Mutations in a nanobody designed against RsmG

The target was the 16S rRNA (guanine(527)-N(7))-methyltransferase RsmG from Candidatus Pelagibacteraceae.

Target sequence: MQKEEVLQILKKKIGFSYNSVDKLEIYHDFLIKSNKKYNLISKNTEKNIWHRHILDSAQLLLFINLKSKTVIVDLGTGAGFPGLVLAIYGDSIPFHVKLYEKSPVKRAFLREIIKKLTLKKC

Starting nanobody, numbered sequentially rather than by an antibody scheme: QVQLVETGGGSVQAGDSLTLSCAASERITDGNAVGWYRQVPGKEREPVAALSSSGSYTNYADSVEGRFTISRDNAKNTMYLRMSSLKPEDTAVYYCAATFYESPTELELYWGQGTQVTVSS

All structures and binding effects described here came from computational prediction, not from laboratory measurement.

1. With S56R and L109K, the predicted interface was better than that of the starting design, and this variant became the incumbent, the best design so far. In CDR3, Lys109 kept the leucine's contact with target Phe63 and added a hydrogen bond to the backbone of target Leu62. Arg56 in CDR2 came near the like-charged target Arg52, so the lysine seemed the likelier contributor, although neither mutation was tested alone.

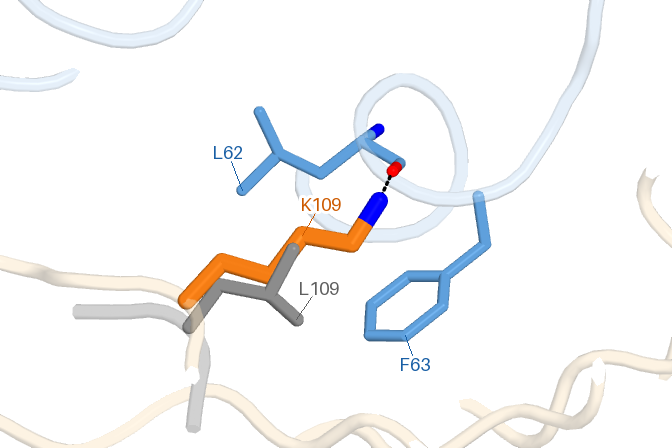
L109K beside target Leu62 and Phe63, with the old side chain gray, the new one orange and target residues blue. Throughout, dashed lines are the polar contacts of just the one model drawn; a bond that most other predictions lack is treated as absent in the text.

2. The predicted affinity of the S54G and Y101N variant sank below the incumbent's. Gly54 kept a backbone hydrogen bond to target Asp56 but lacked the one made by the serine hydroxyl. Asn101 only grazed target Met1 and Ile9, against which the tyrosine had rested. A new salt bridge from binder Asp30 to target Arg52 apparently did not repay these losses.

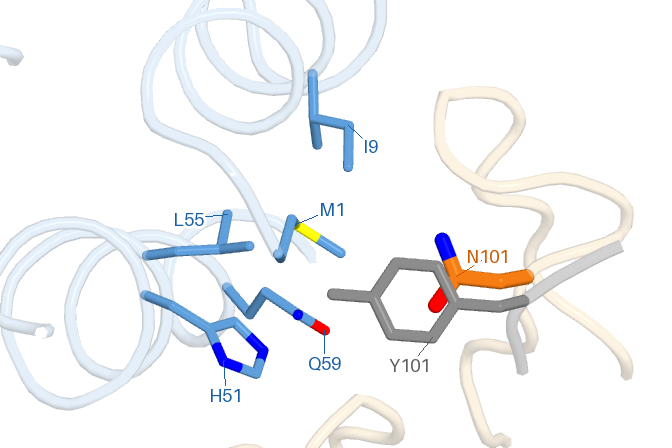
Y101N with target Met1, Ile9, Leu55 and Gln59.

3. The variant with V34Y, A50V and Y57N was expected to bind less avidly than the incumbent. Asn57 hydrogen-bonded to target Asp56 but gave up the tyrosine's contact with target Phe81. Val50 added a contact with target Leu60, while binder position 34 stayed peripheral. Binder Tyr37 also lost its hydrogen bond to the backbone of target Leu62, so the cost may have been spread over several sites.

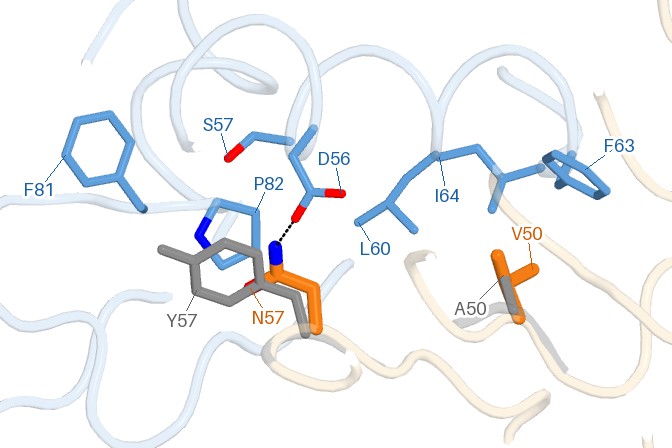
Y57N and A50V with target Asp56, Leu60, Phe63, Phe81 and Pro82.

4. Following S52W and S53N, the nanobody was predicted to bind far more weakly than the incumbent. Both serines had hydrogen-bonded to target Asp56, and Ser52 had also touched target Leu60. The variant could not be placed reliably, leaving its contacts unknown. Plausibly, this part of CDR2 lay too close to the target to admit larger side chains.

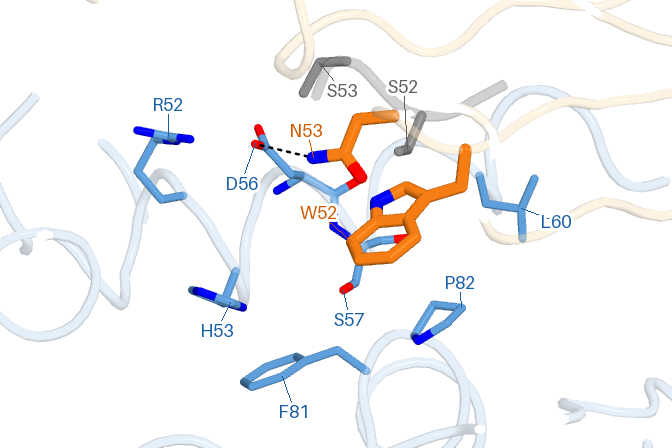
S52W and S53N with target His53, Asp56, Ser57 and Leu60.

5. For the binder carrying A33K and S52V, computed association was strongly disfavored relative to the incumbent, and no dependable binding geometry emerged. Ala33 had sat against target Gln59 and Phe63, where a long, charged lysine may not have fitted. Valine also removed the hydroxyl that binder Ser52 had offered target Asp56. Either mutation could have been responsible.

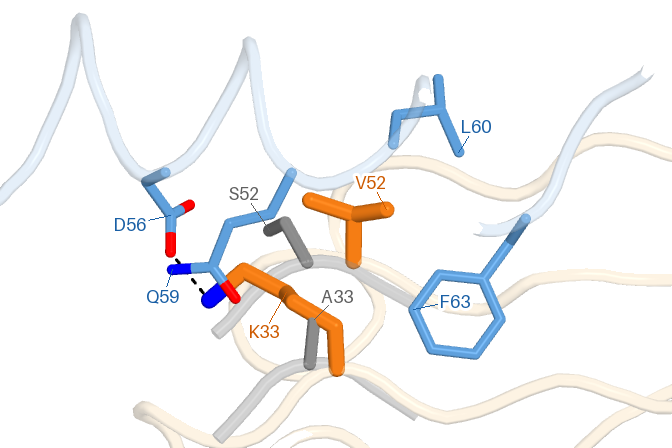
A33K and S52V with target Asp56, Gln59, Leu60 and Phe63.

6. The modelled interface for S52R and Y57V was far worse than the incumbent's, and the nanobody's position was uncertain. The mutations removed both a serine that had bonded to target Asp56 and a ring that had lain against target Phe81 and Pro82. Arginine can pair with aspartate in principle, but here its bulk may have prevented that.

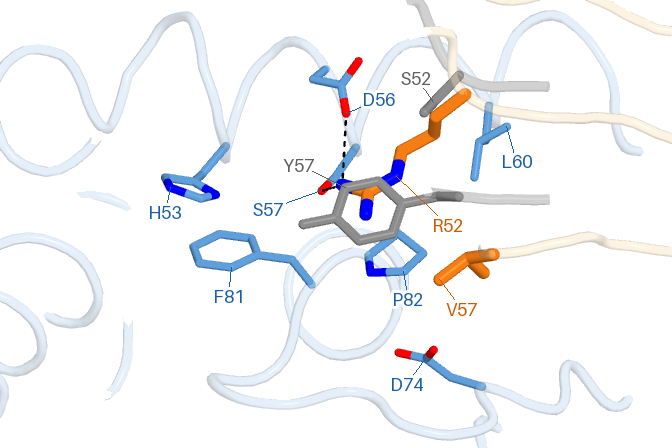
S52R and Y57V with target Asp56, Asp74, Phe81 and Pro82.

7. With S53G and E106D, predicted affinity rose above the incumbent's, and both mutations were carried forward. Asp106 formed a salt bridge with target Lys13, whereas the longer glutamate had found no lasting partner. Gly53 gave up a side-chain hydrogen bond to target Asp56 but kept the backbone one. Elsewhere, binder Thr105 gained a hydrogen bond to target Gln8, and binder Tyr57 met target Ser57. The new charge pair, a closer fit of CDR2, or both could have explained the gain.

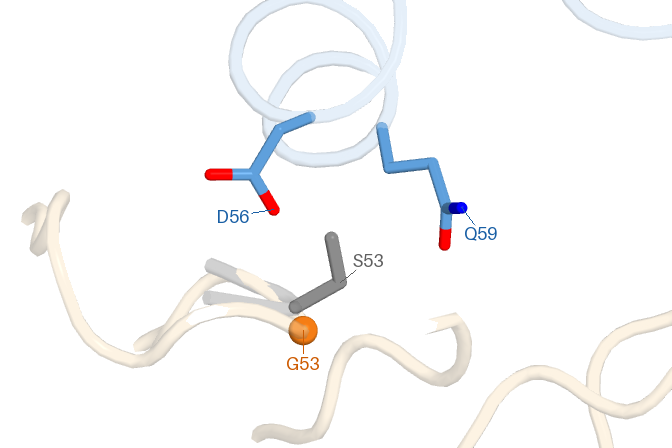
S53G with target Asp56 and Gln59.

8. The Y57N and Y101M variant was predicted to bind less avidly than the incumbent. Asn57 made hydrogen bonds to target Asp56 and Ser57, but lost the tyrosine's bond to target His53 and its contact with target Phe81. Met101 still touched target Ile9 but no longer target Met1. The new polar contacts seemed a poor exchange for two aromatic rings.

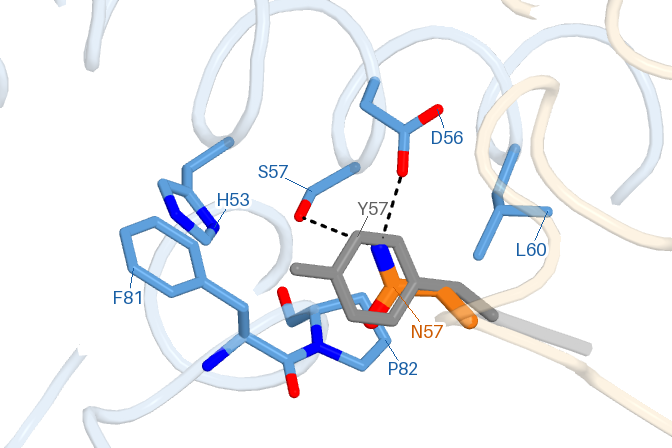
Y57N with target His53, Asp56, Ser57, Phe81 and Pro82.

9. For the binder carrying G31D and T58V, computed association was on par with the incumbent, which was retained. Asp31 in CDR1 kept the backbone hydrogen bond to target Gln59 and added a hydrogen bond to target His51 and a salt bridge with target Arg52. Binder Arg56 no longer lay close to that arginine, and Val58 lost only a glancing contact with target Leu60. The contacts did not explain the absence of a gain.

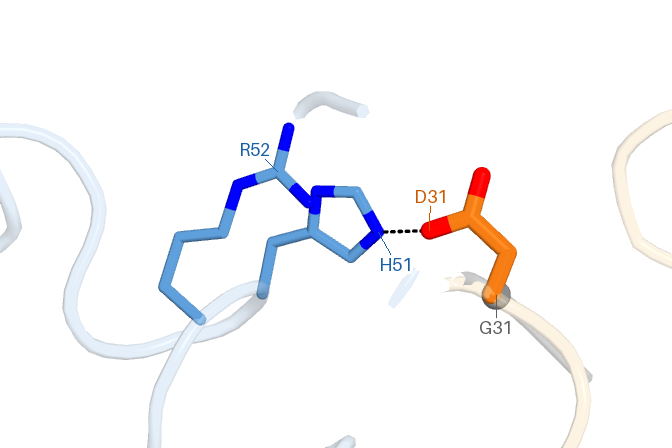
G31D with target His51 and Arg52.

10. Following Y57L and T58N, modelled binding was weaker than the incumbent's. Leu57 lay against target Ser57, Leu60 and Pro82, but lacked the tyrosine's hydrogen bond to target His53 and its contacts with target Asp56 and Phe81. Asn58 had no consistent partner. This suggested that hydrophobic bulk alone could not replace a ring bearing a hydroxyl.

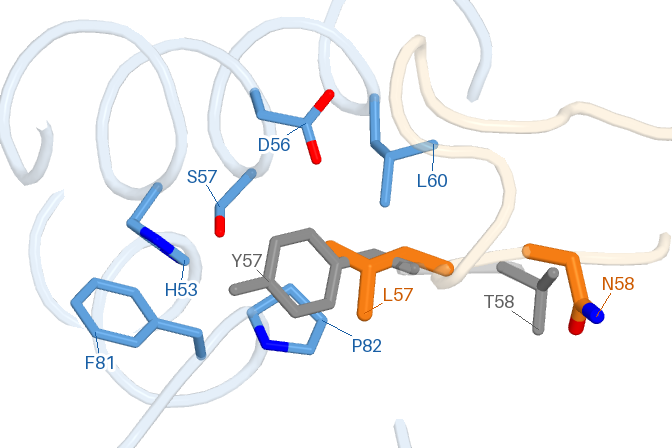
Y57L and T58N with target His53, Leu60, Phe81 and Pro82.

11. The predicted interface for A33P and K109P was worse than the incumbent's. Pro33 still touched target Gln59 and Phe63 but lost the backbone hydrogen bond to Gln59, consistent with proline's lack of an amide hydrogen. Pro109 kept neither of the lysine's interactions with target Leu62 and Phe63. Binder Thr99 also let go of target Gln59 and Phe63, suggesting that the disturbance spread beyond the mutated sites.

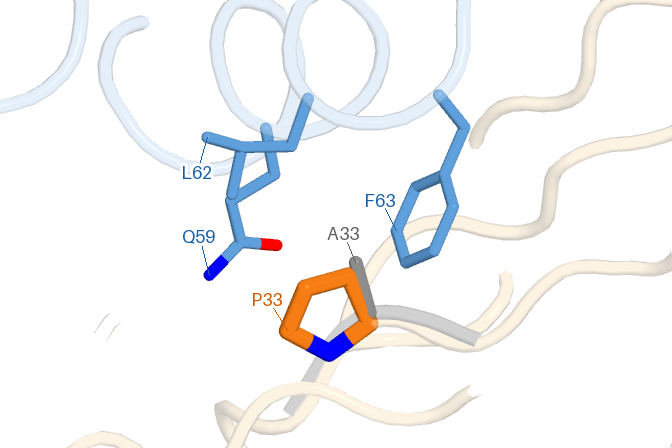
A33P with target Gln59, Leu62 and Phe63.

12. The expected affinity of the S54K, T105Y and L107E variant fell far below the incumbent's, and no trustworthy arrangement of the complex was found. Ser54 had hydrogen-bonded to target Asp56, Thr105 had done so to target Gln8, and Leu107 had rested on target Ile9 and Gln59. Enlarging two small polar residues and putting a charge against a nonpolar patch were all plausible costs, but they could not be separated.

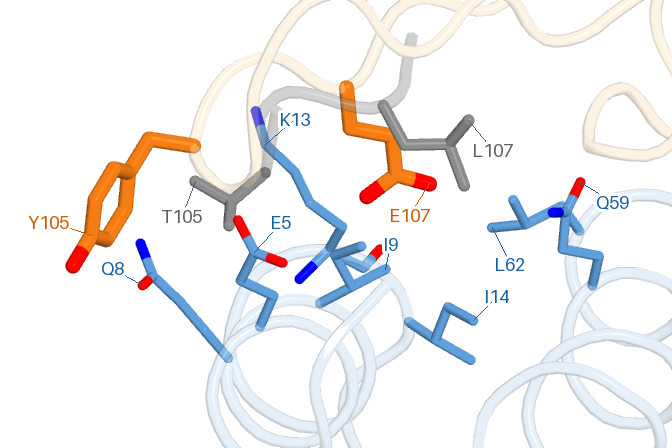
T105Y and L107E, laid onto the incumbent's pose, with target Glu5, Gln8, Ile9 and Gln59.

13. The variant with I28L, G31D and S54T was predicted to bind more avidly than the incumbent and replaced it. Thr54 preserved both of the serine's hydrogen bonds to target Asp56 and also pressed against that residue, presumably through its extra methyl group. Asp31 added a hydrogen bond to target His51, binder Arg56 no longer approached target Arg52, and Leu28, like the isoleucine before it, made no stable contact. Since G31D had brought no gain alongside T58V, the threonine was a plausible contributor, though it was not isolated.

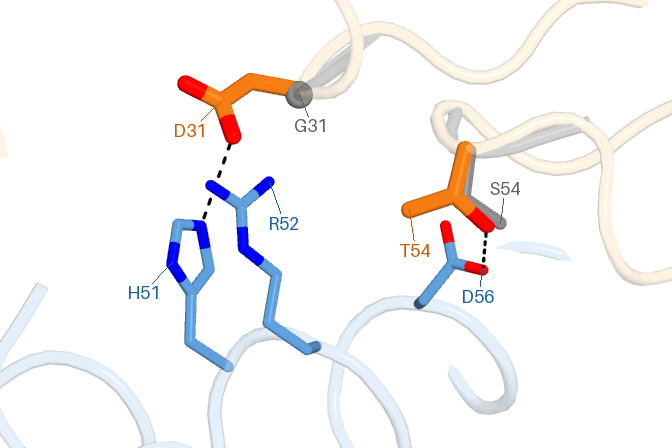
S54T and G31D with target His51, Arg52 and Asp56.

14. Following S52M and Y57R, the nanobody was expected to bind more weakly than the incumbent. Met52 spread across target Asp56, Ser57, Leu60 and Pro82 but lost the serine's hydrogen bond to Asp56. Arg57 reached target Asp74 for a salt bridge while keeping only target Pro82 among the tyrosine's partners. Wider contact and a new charge pair apparently counted for less than the interactions they displaced.

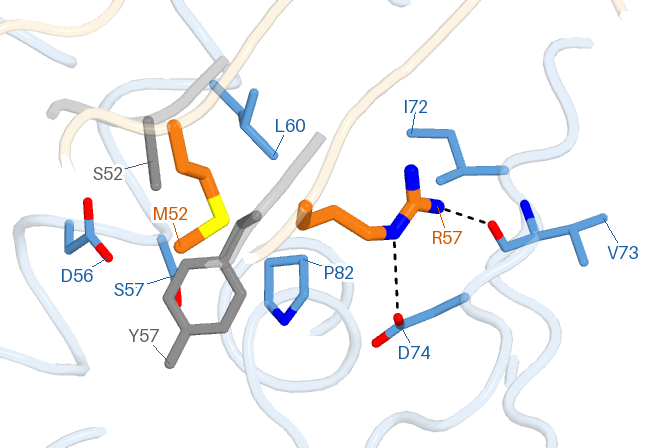
Y57R and S52M with target Asp56, Leu60, Asp74 and Pro82.

15. For the binder carrying T99I and S103G, predicted association was about level with the incumbent, and neither mutation was kept. Ile99 stayed on target Phe63 and traded a hydrogen bond to target Gln59 for contact with target Leu62. Target Gln59 gained a bond to binder Tyr101 but lost one to the backbone of binder Ala33. Binder position 103 remained unengaged, and the gains and losses seemed to cancel.

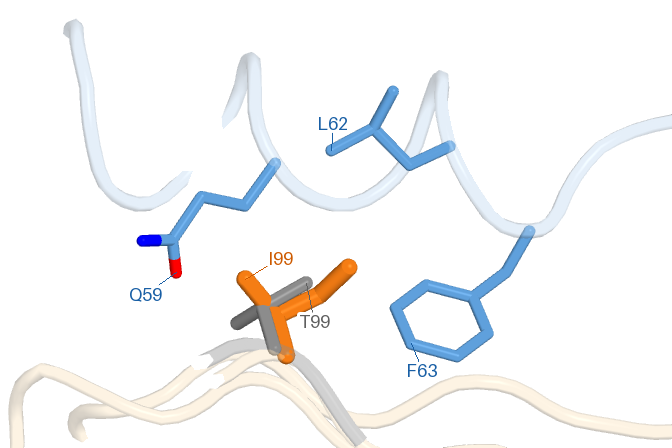
T99I with target Gln59, Leu62 and Phe63.

16. The computed interface for D30Y, G53L and L107G was far worse than the incumbent's, with a placement too uncertain to interpret. Asp30 had only skirted the target, so the other two mutations were the likelier causes. Leucine may have crowded the spot where the Gly53 backbone had bonded to target Asp56, and Gly107 had no side chain to lay against target Ile9 and Gln59.

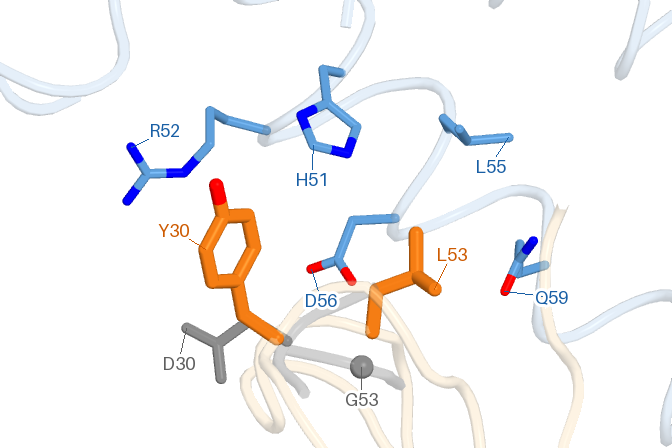
G53L and D30Y with target Arg52, Asp56 and Gln59.

17. The predicted affinity of the T99N and D106E variant dropped below the incumbent's. Asn99 still touched target Phe63 but did not reproduce the threonine's hydrogen bond to target Gln59. Glu106 merely brushed target Lys13, without the aspartate's salt bridge. Together with variant 7, this suggested that side-chain length mattered at binder position 106, although a second mutation accompanied it each time.

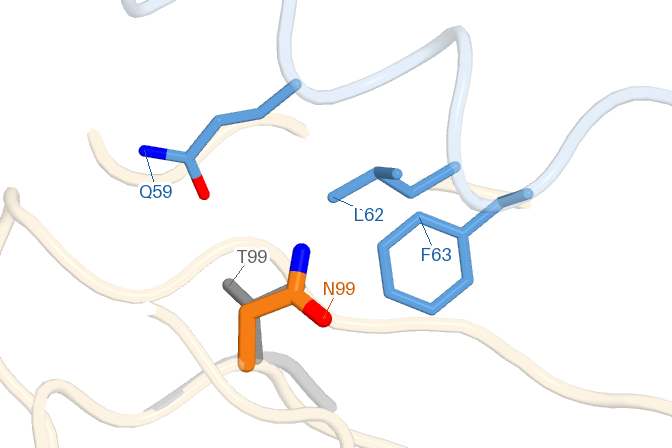
T99N with target Gln59, Leu62 and Phe63.

The best design overall was variant 13, which carried I28L, G31D, S53G, S54T, S56R, E106D and L109K. It was predicted to bind far better than the starting nanobody, with moderate confidence in the modelled interface.

Final sequence: QVQLVETGGGSVQAGDSLTLSCAASERLTDDNAVGWYRQVPGKEREPVAALSGTGRYTNYADSVEGRFTISRDNAKNTMYLRMSSLKPEDTAVYYCAATFYESPTDLEKYWGQGTQVTVSS

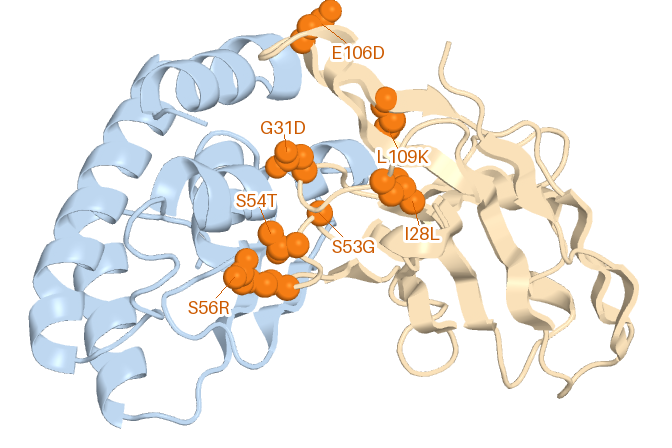
The whole final complex, with the target pale blue, the binder pale orange and the side chains that differ from the start as orange spheres.

Around target Asp56, the predictions favored a compact, hydrogen-bonding CDR2, with serine at binder position 52, glycine at 53 and threonine at 54. Beside these they favored Tyr57, which combined a hydrogen bond to target His53 with contacts on target Phe81 and Pro82. Every variant that replaced Ser52 or Tyr57 fared worse, though always in company with other mutations.

Target Gln59, Leu62 and Phe63 formed a second center. Here the preferred binder had small alanines at 33 and 50, framework Tyr37, and a lysine at 109 that supplied both packing and a hydrogen bond. Threonine suited binder position 99, where isoleucine appeared tolerable. Along the target helix bearing Gln8, Ile9 and Lys13, the predictions favored binder Tyr101 and Leu107 for nonpolar contact, Thr105 for a hydrogen bond, and acidic Asp106 and Glu108 to meet the lysine.

The predictions argued against combinations that put bulky side chains at binder positions 52 to 54, removed the rings at 57 or 101, placed proline at 33 and 109, or exchanged Leu107 for a charged or minimal residue. They favored modest changes that added a contact while leaving most of the existing packing and backbone hydrogen bonds in place.